Client: Which surface of the target does this nanobody cover? The target is a bacterial thiamine-phosphate synthase 1.

Target sequence: MNLTIYLITDDKYFKDRDLFNTIEQALQGGVTAVQYRFENKTTRQMYEELVKLRELTRKYNADLVVNDRVDLALAVEADGVHIGKDDLPPEVVRKIVGDKMYIGYTANSLEEVKRAQELPVDYIGFGSIYHTSTKENYKLVGVEALKEAVKISQKPIVCIGGIMPYRVPEVVRAGCRNIAVSSGILGFADVKKAAESIKRAYQETLRMLMLMGKV

Starting nanobody: EVQLVESGGGLVKPGGSLRLSCAASGFTFSNYDMAWFRQAPGKEREFVSAIFSSGLTDYADSVKGRFTISRDNAKNSLYLQMNSLRAEDTAVYYCAALDLNSVPGRDQTAWDYWGQGTLVTVSS

Consultant: It covers a helix near the target's C-terminus, carrying Leu206, Leu209 and Met210, and the neighbouring loops around Pro156 and Arg177. Every structure and binding effect here is computed, and none is measured. Numbering runs sequentially along each chain, with no antibody scheme. Each step is compared with the parent, the best design so far.

Client: Take arginine 106 to lysine, in the binder's CDR3. The arginine rests against target Met210. Which binds more strongly, variant or parent?

Consultant: The parent is predicted to bind more strongly, so it stays. The variant has no reliable bound position. Lysine keeps the positive charge, which suggests that arginine's reach or flat guanidinium group matters.

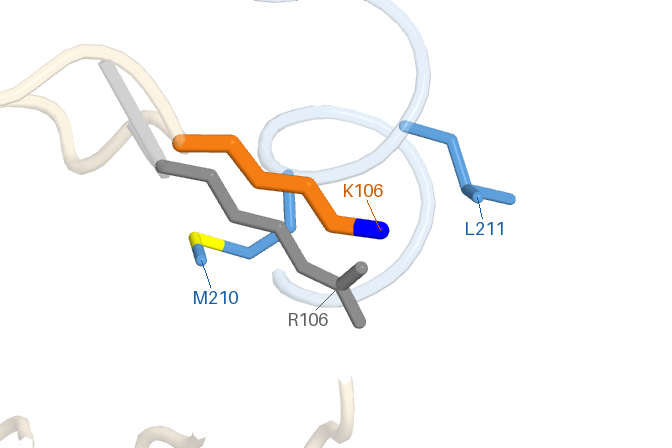
Arginine 106 to lysine near target Met210 and Leu211, with the old side chain gray, the new one orange and target residues blue. The close-ups each come from a single predicted structure, whose polar contacts are dashed; the text counts only contacts that most of the models share.

Client: Would proline 104 to valine raise or lower binding? This CDR3 proline touches target Leu206, Leu209 and Met210.

Consultant: Lower it sharply, by prediction, and the variant cannot be placed with confidence. Valine is also hydrophobic, so the ring probably contributes by shaping the loop against the helix.

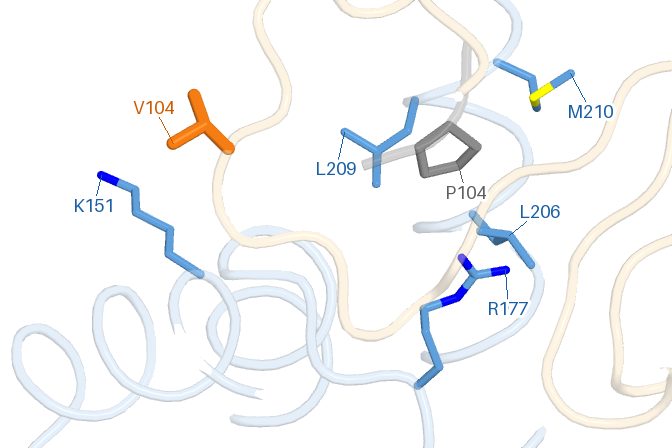
Proline 104 to valine, overlaid on the parent's pose, with target Arg177, Leu206, Leu209 and Met210.

Client: Next come phenylalanine 52 to leucine in CDR2 and aspartate 99 to histidine in CDR3. Phe52 touches target Leu206 and Met210, while Asp99 has no consistent partner. Up, down or flat?

Consultant: Up, by a large predicted margin, and this becomes the parent. Leu52 keeps only Leu206, and His99 meets target Pro156. Binder Leu100 gains packing and a backbone hydrogen bond with target Arg177, and binder Ser54 reaches target Tyr202, though Leu100 leaves target Lys155 and binder Pro104 leaves target Leu209. CDR3 may settle better around Arg177, but neither mutation can take the credit alone.

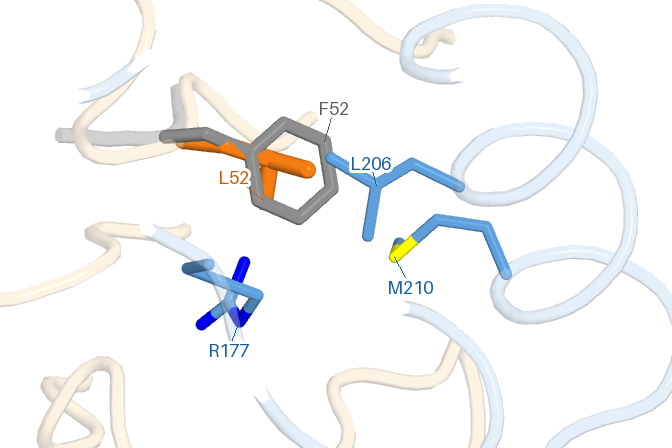
Phenylalanine 52 to leucine, with target Arg177, Leu206 and Met210.

Client: How does alanine 110 to glutamate rank against this parent? The alanine, in CDR3, lies against target Lys214.

Consultant: The parent appears stronger in the predictions. Glu110 still touches Lys214 but forms no salt bridge. Binder Phe47 and Arg106 lose target Met210, which may outweigh new contacts from Leu52 to that methionine and from His99 to target Lys155.

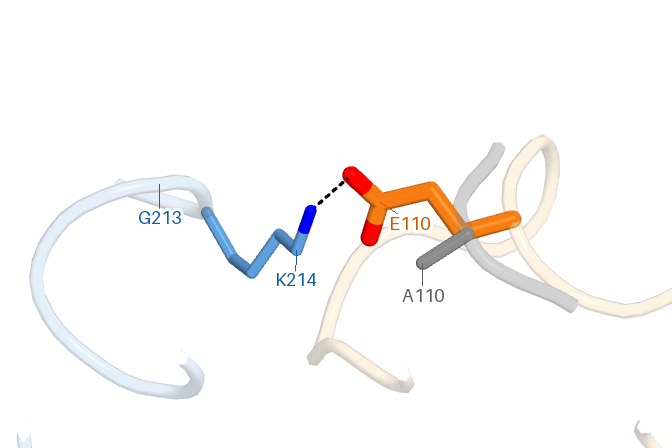
Alanine 110 to glutamate, with target Gly213 and Lys214.

Client: Would histidine 99 to threonine raise or lower binding? The histidine sits against target Pro156.

Consultant: It is expected to lower it, so His99 stays. Thr99 finds no lasting contact, binder Asn31 loses Pro156 too, and Leu100 lets go of target Arg177, although Asn101 gains target Ile157. Threonine is probably too short to support this patch.

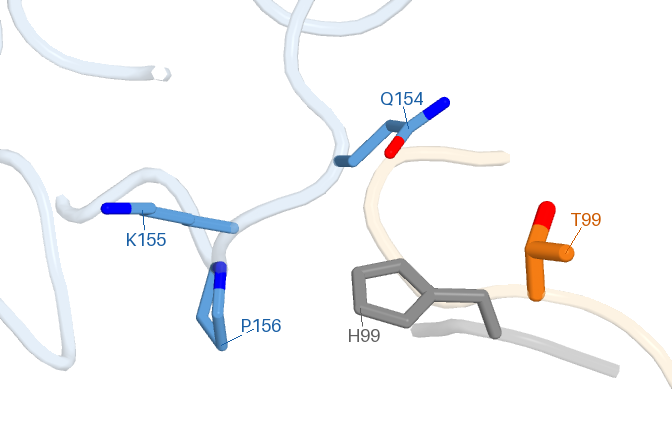
Histidine 99 to threonine, with target Gln154, Lys155 and Pro156.

Client: In CDR1, Asp33 forms a salt bridge with target Arg177. Is aspartate 33 to glutamate up, down or flat?

Consultant: Far down, as computed. The salt bridge survives, but Arg177 loses its hydrogen bond to the binder's Leu100 backbone and its packing with Pro104. The extra methylene probably moves the arginine away from those partners.

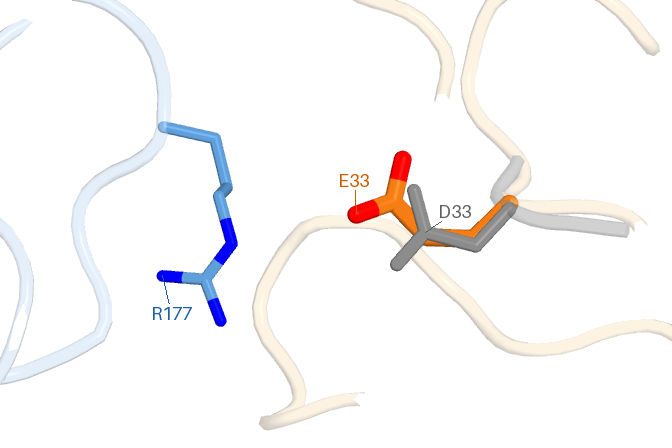
Aspartate 33 to glutamate, with target Arg177.

Client: Now serine 30 to methionine in CDR1, with glycine 105 to phenylalanine in CDR3. Ser30 grazes target Met1, and Gly105 grazes target Met210 and Gly213. Which design is stronger?

Consultant: The parent, by a wide predicted margin. Met30 packs against Met1, and Phe105 against target Leu209, Gly213 and Lys214. Met210 trades binder Phe47 for Leu52, while Ser54 loses target Tyr202 and Leu100 loses its hydrogen bond to target Arg177. The added bulk may shift the binder, though either mutation could be responsible.

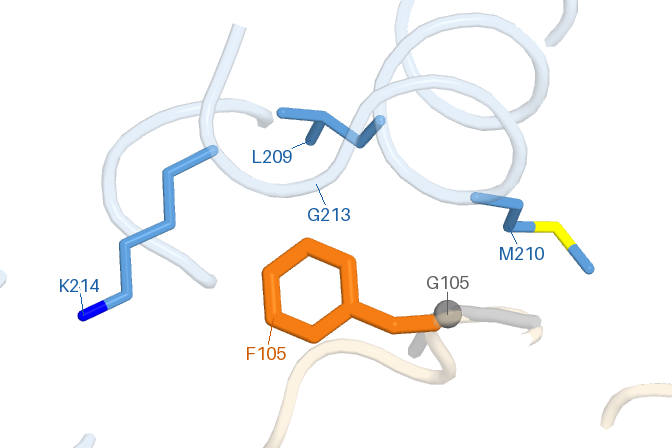
Glycine 105 to phenylalanine, with target Leu209, Met210, Gly213 and Lys214.

Client: Would serine 30 to glycine plus leucine 56 to threonine raise or lower binding? Ser30 only brushes target Met1, while Leu56, in CDR2, lies along target Gln203 and Arg207.

Consultant: Lower it, the predictions say. Neither new residue holds a contact, and among other shifts, binder Leu100 loses its hydrogen bond to target Arg177 and Arg106 stops packing against target Met210. Losing leucine's reach to the helix is a plausible cause, but the pair does not isolate it.

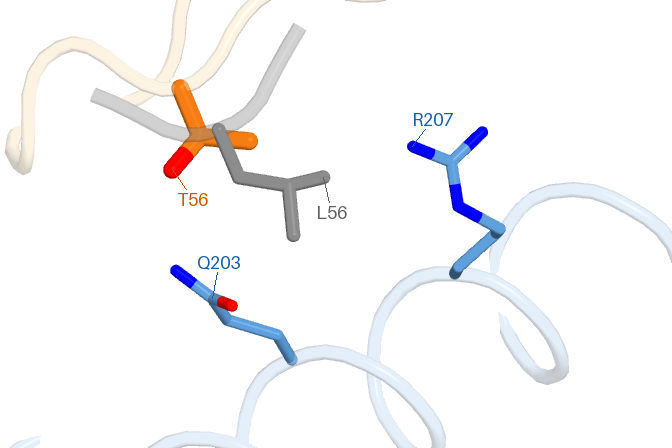
Leucine 56 to threonine, with target Gln203 and Arg207.

Client: Consider leucine 100 to proline with asparagine 101 to tyrosine, both in CDR3. Leu100 touches target Pro156 and Arg177, its backbone bonding to the latter. Asn101 touches target Val150 and hydrogen-bonds to the backbone of Ser153, Lys155 and Ile157. Up, down or flat?

Consultant: Steeply down in the prediction, with no dependable bound arrangement. Proline restricts the backbone, and tyrosine cannot reproduce the bonds of a compact amide, so either might disrupt this loop.

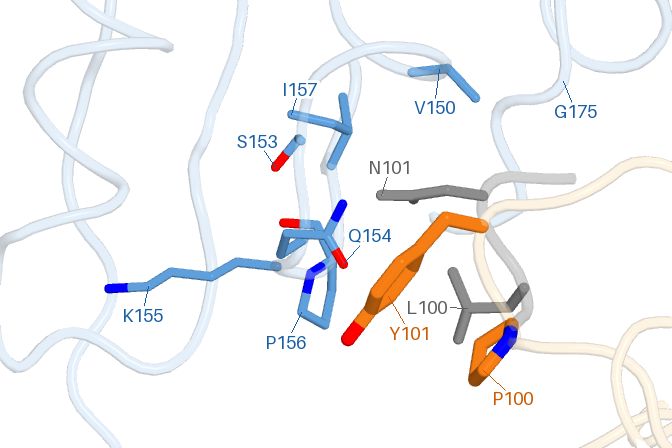
Leucine 100 to proline and asparagine 101 to tyrosine, with target Val150, Ser153, Lys155, Pro156 and Ile157.

Client: How does histidine 99 to asparagine with proline 104 to valine rank? His99 touches target Pro156, and Pro104 now touches target Arg177 and Met210.

Consultant: The parent is predicted to be far stronger, and the variant's placement is uncertain. Valine 104 alone is very damaging in the starting design, so it could explain this result and leave the asparagine's effect unknown.

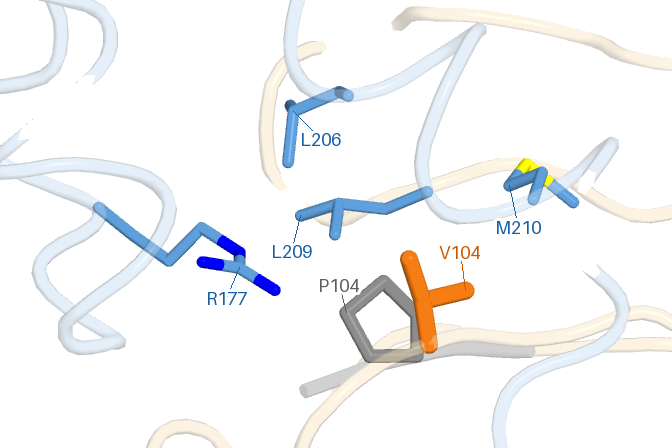
Proline 104 to valine, with target Arg177, Leu206, Leu209 and Met210.

Client: Would alanine 50 to arginine raise or lower binding? This CDR2 alanine only just reaches target Met210.

Consultant: A large drop is expected, and no convincing complex emerges. There is probably no room for a long, charged side chain beside that methionine.

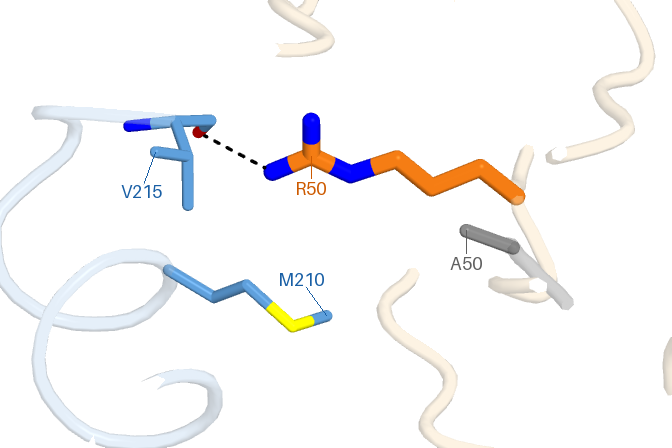
Alanine 50 to arginine, with target Met210 and Val215.

Client: Back to the binder's salt bridge with target Arg177. Is aspartate 33 to serine up, down or flat?

Consultant: Down heavily, as modelled, without a trustworthy pose. Serine removes the charge. Together with the glutamate result, this suggests the position needs both an acid and aspartate's length.

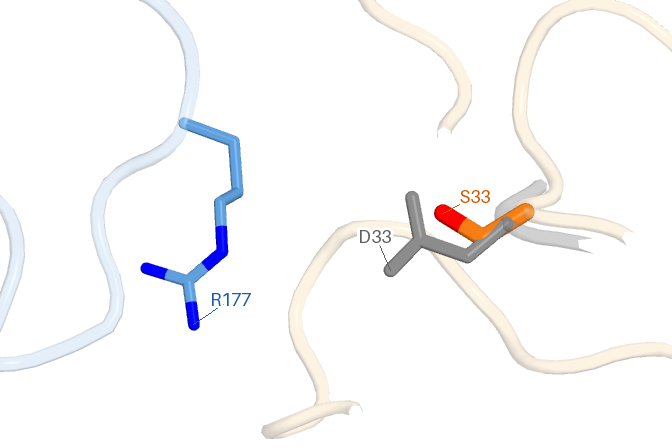
Aspartate 33 to serine, with target Arg177.

Client: In CDR3, the Ser102 backbone hydrogen-bonds to target Arg177. Which is stronger, serine 102 to arginine or the parent?

Consultant: Neither; their predicted binding is about equal, and the parent stays. Arg102 keeps that bond, although binder Arg106 loses its packing against target Met210. A contact made through the backbone may explain the tolerance in this parent.

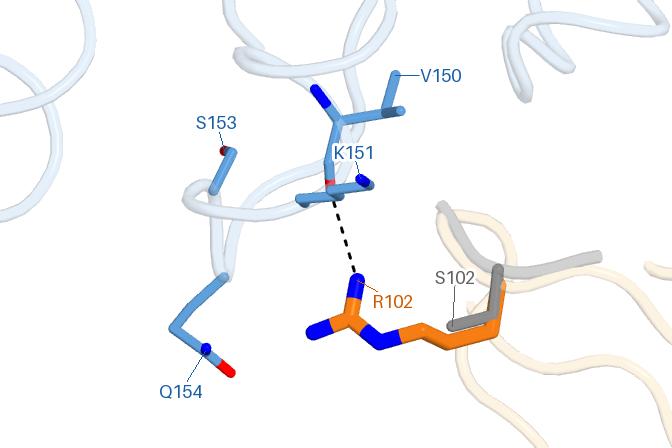
Serine 102 to arginine, with target Val150, Lys151, Ser153 and Gln154.

Client: Would aspartate 58 to tyrosine raise or lower binding? The aspartate, in CDR2, leans on target Met210.

Consultant: Raise it, according to the predictions, and this becomes the parent. Tyr58 spans target Arg207 and Met210, whose long side chains probably suit an aromatic ring. New hydrogen bonds run from the binder's Ser102 backbone and Arg106 to the target backbone at Gly175 and Met210, respectively, and Asn101 packs against target Ile157. In exchange, binder Ser54, Leu56 and His99 give up target Tyr202, Arg207 and Pro156, in that order.

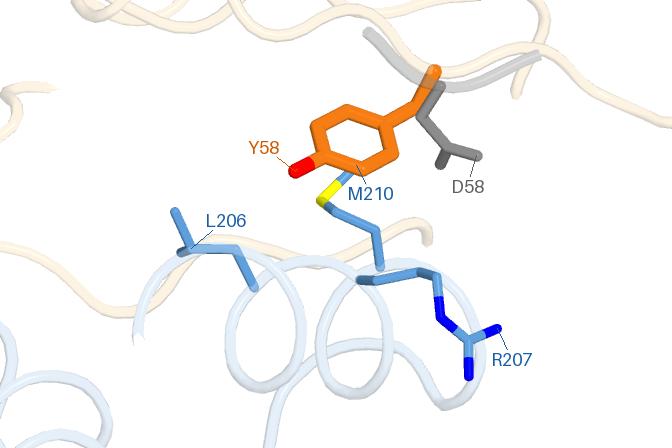
Aspartate 58 to tyrosine, with target Leu206, Arg207 and Met210.

Client: Here Pro104 nestles among target Arg177, Leu206 and Met210. Is proline 104 to alanine up, down or flat?

Consultant: Far down, by prediction, with no well-defined binding position. A small replacement fares badly, as the branched one does, pointing again to the ring's shape and rigidity.

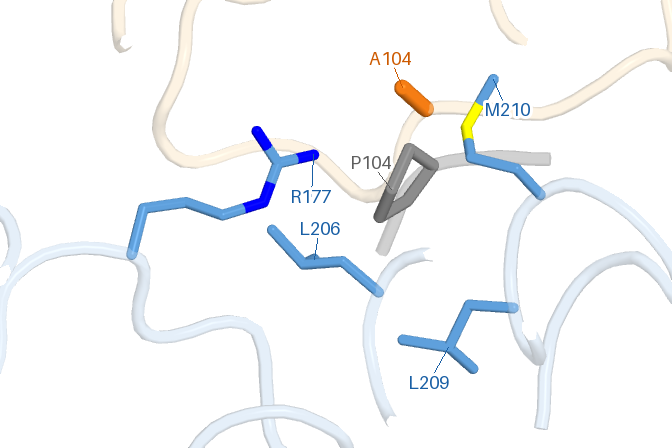
Proline 104 to alanine, with target Arg177, Leu206, Leu209 and Met210.

Client: How does leucine 100 to proline with arginine 106 to asparagine rank? Leu100 holds target Pro156 and Arg177, while Arg106 touches target Met210 and bonds to its backbone.

Consultant: The parent is computed to be much stronger. Asn106 keeps Met210 and adds hydrogen bonds to the target backbone at Leu211 and Gly213, but Pro100 retains only Pro156. Bonds from binder His99 to target Gln154 and from Ser102 to target Gly175 also vanish. Proline is a suspect, since both variants containing it fall sharply, but it never appears alone.

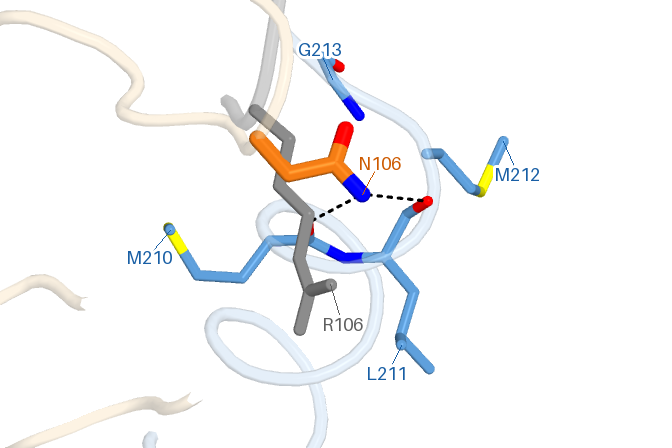
Arginine 106 to asparagine, with target Met210, Leu211, Met212 and Gly213.

Client: Would serine 54 to alanine raise or lower binding? This CDR2 serine skims target Asn2, Thr4 and Tyr202.

Consultant: It is expected to raise it, and the variant becomes the parent. Ala54 merely brushes Thr4, while binder Val103 gains target Arg173. The contacts do not really explain the gain; shedding a poorly paired hydroxyl is one possibility.

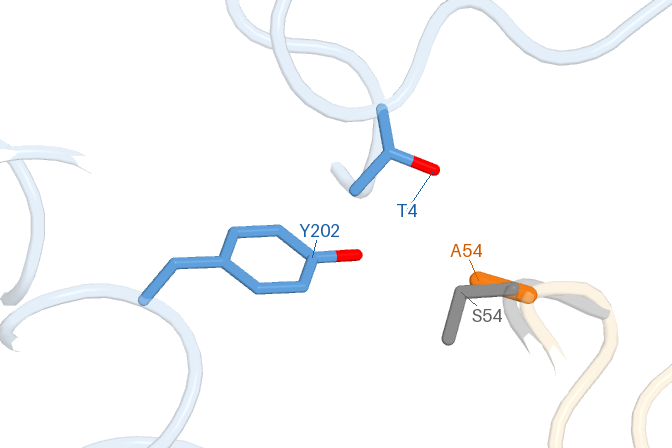
Serine 54 to alanine, with target Thr4 and Tyr202.

Client: What about serine 102 to arginine in this parent, where the serine's backbone bonds to both target Gly175 and Arg177? Up, down or flat?

Consultant: Down, in the prediction, so serine stays. Arg102 keeps the Arg177 bond and reaches target Lys151, and binder Leu100 regains its bond to Arg177. However, the Gly175 bond goes, as does Val103's contact with target Arg173. The earlier parent has neither to lose, which may be why the same mutation is neutral there.

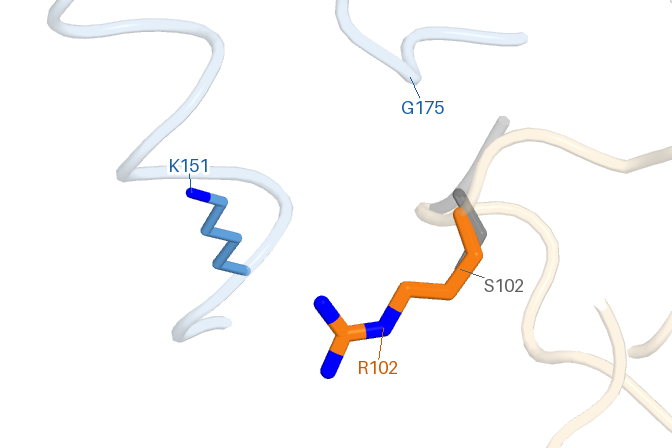
Serine 102 to arginine, with target Lys151 and Gly175.

Client: Which design is best overall?

Consultant: The one combining phenylalanine 52 to leucine, serine 54 to alanine, aspartate 58 to tyrosine and aspartate 99 to histidine. It is predicted to bind far better than the start, with a confidently modelled interface.

Final sequence: EVQLVESGGGLVKPGGSLRLSCAASGFTFSNYDMAWFRQAPGKEREFVSAILSAGLTYYADSVKGRFTISRDNAKNSLYLQMNSLRAEDTAVYYCAALHLNSVPGRDQTAWDYWGQGTLVTVSS

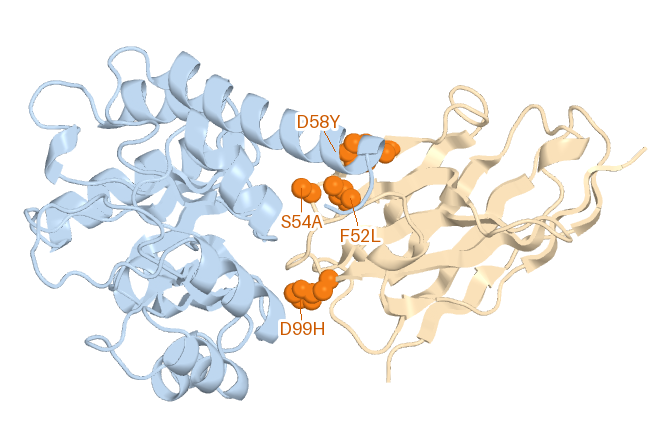
The whole final complex, with the target pale blue, the binder pale orange and side chains that differ from the start as orange spheres.

Client: So what does this target want from a binder?

Consultant: Around target Arg177, the predictions favor a short acid at binder position 33, with Leu100 and a rigid Pro104 packed alongside and the Ser102 backbone supplying a hydrogen bond. Along the target loop from Ser153 to Pro156, they favor polar side chains that bond to its backbone, Asn101 and His99, with Asn31 against the proline.

On the target helix from Gln203 to Met210, they favor largely nonpolar packing from binder framework Phe47, Leu52, Leu56, Val103 and an aromatic Tyr58. Alanine is preferred at binder positions 50, 54 and 110, and arginine over lysine at 106.

They argue against replacing Pro104, lengthening or neutralizing Asp33, and putting arginine at 50 or 102 or glutamate at 110. Proline at 100 and bulky rings at 101 or 105 also look risky, though that evidence comes only from paired mutations.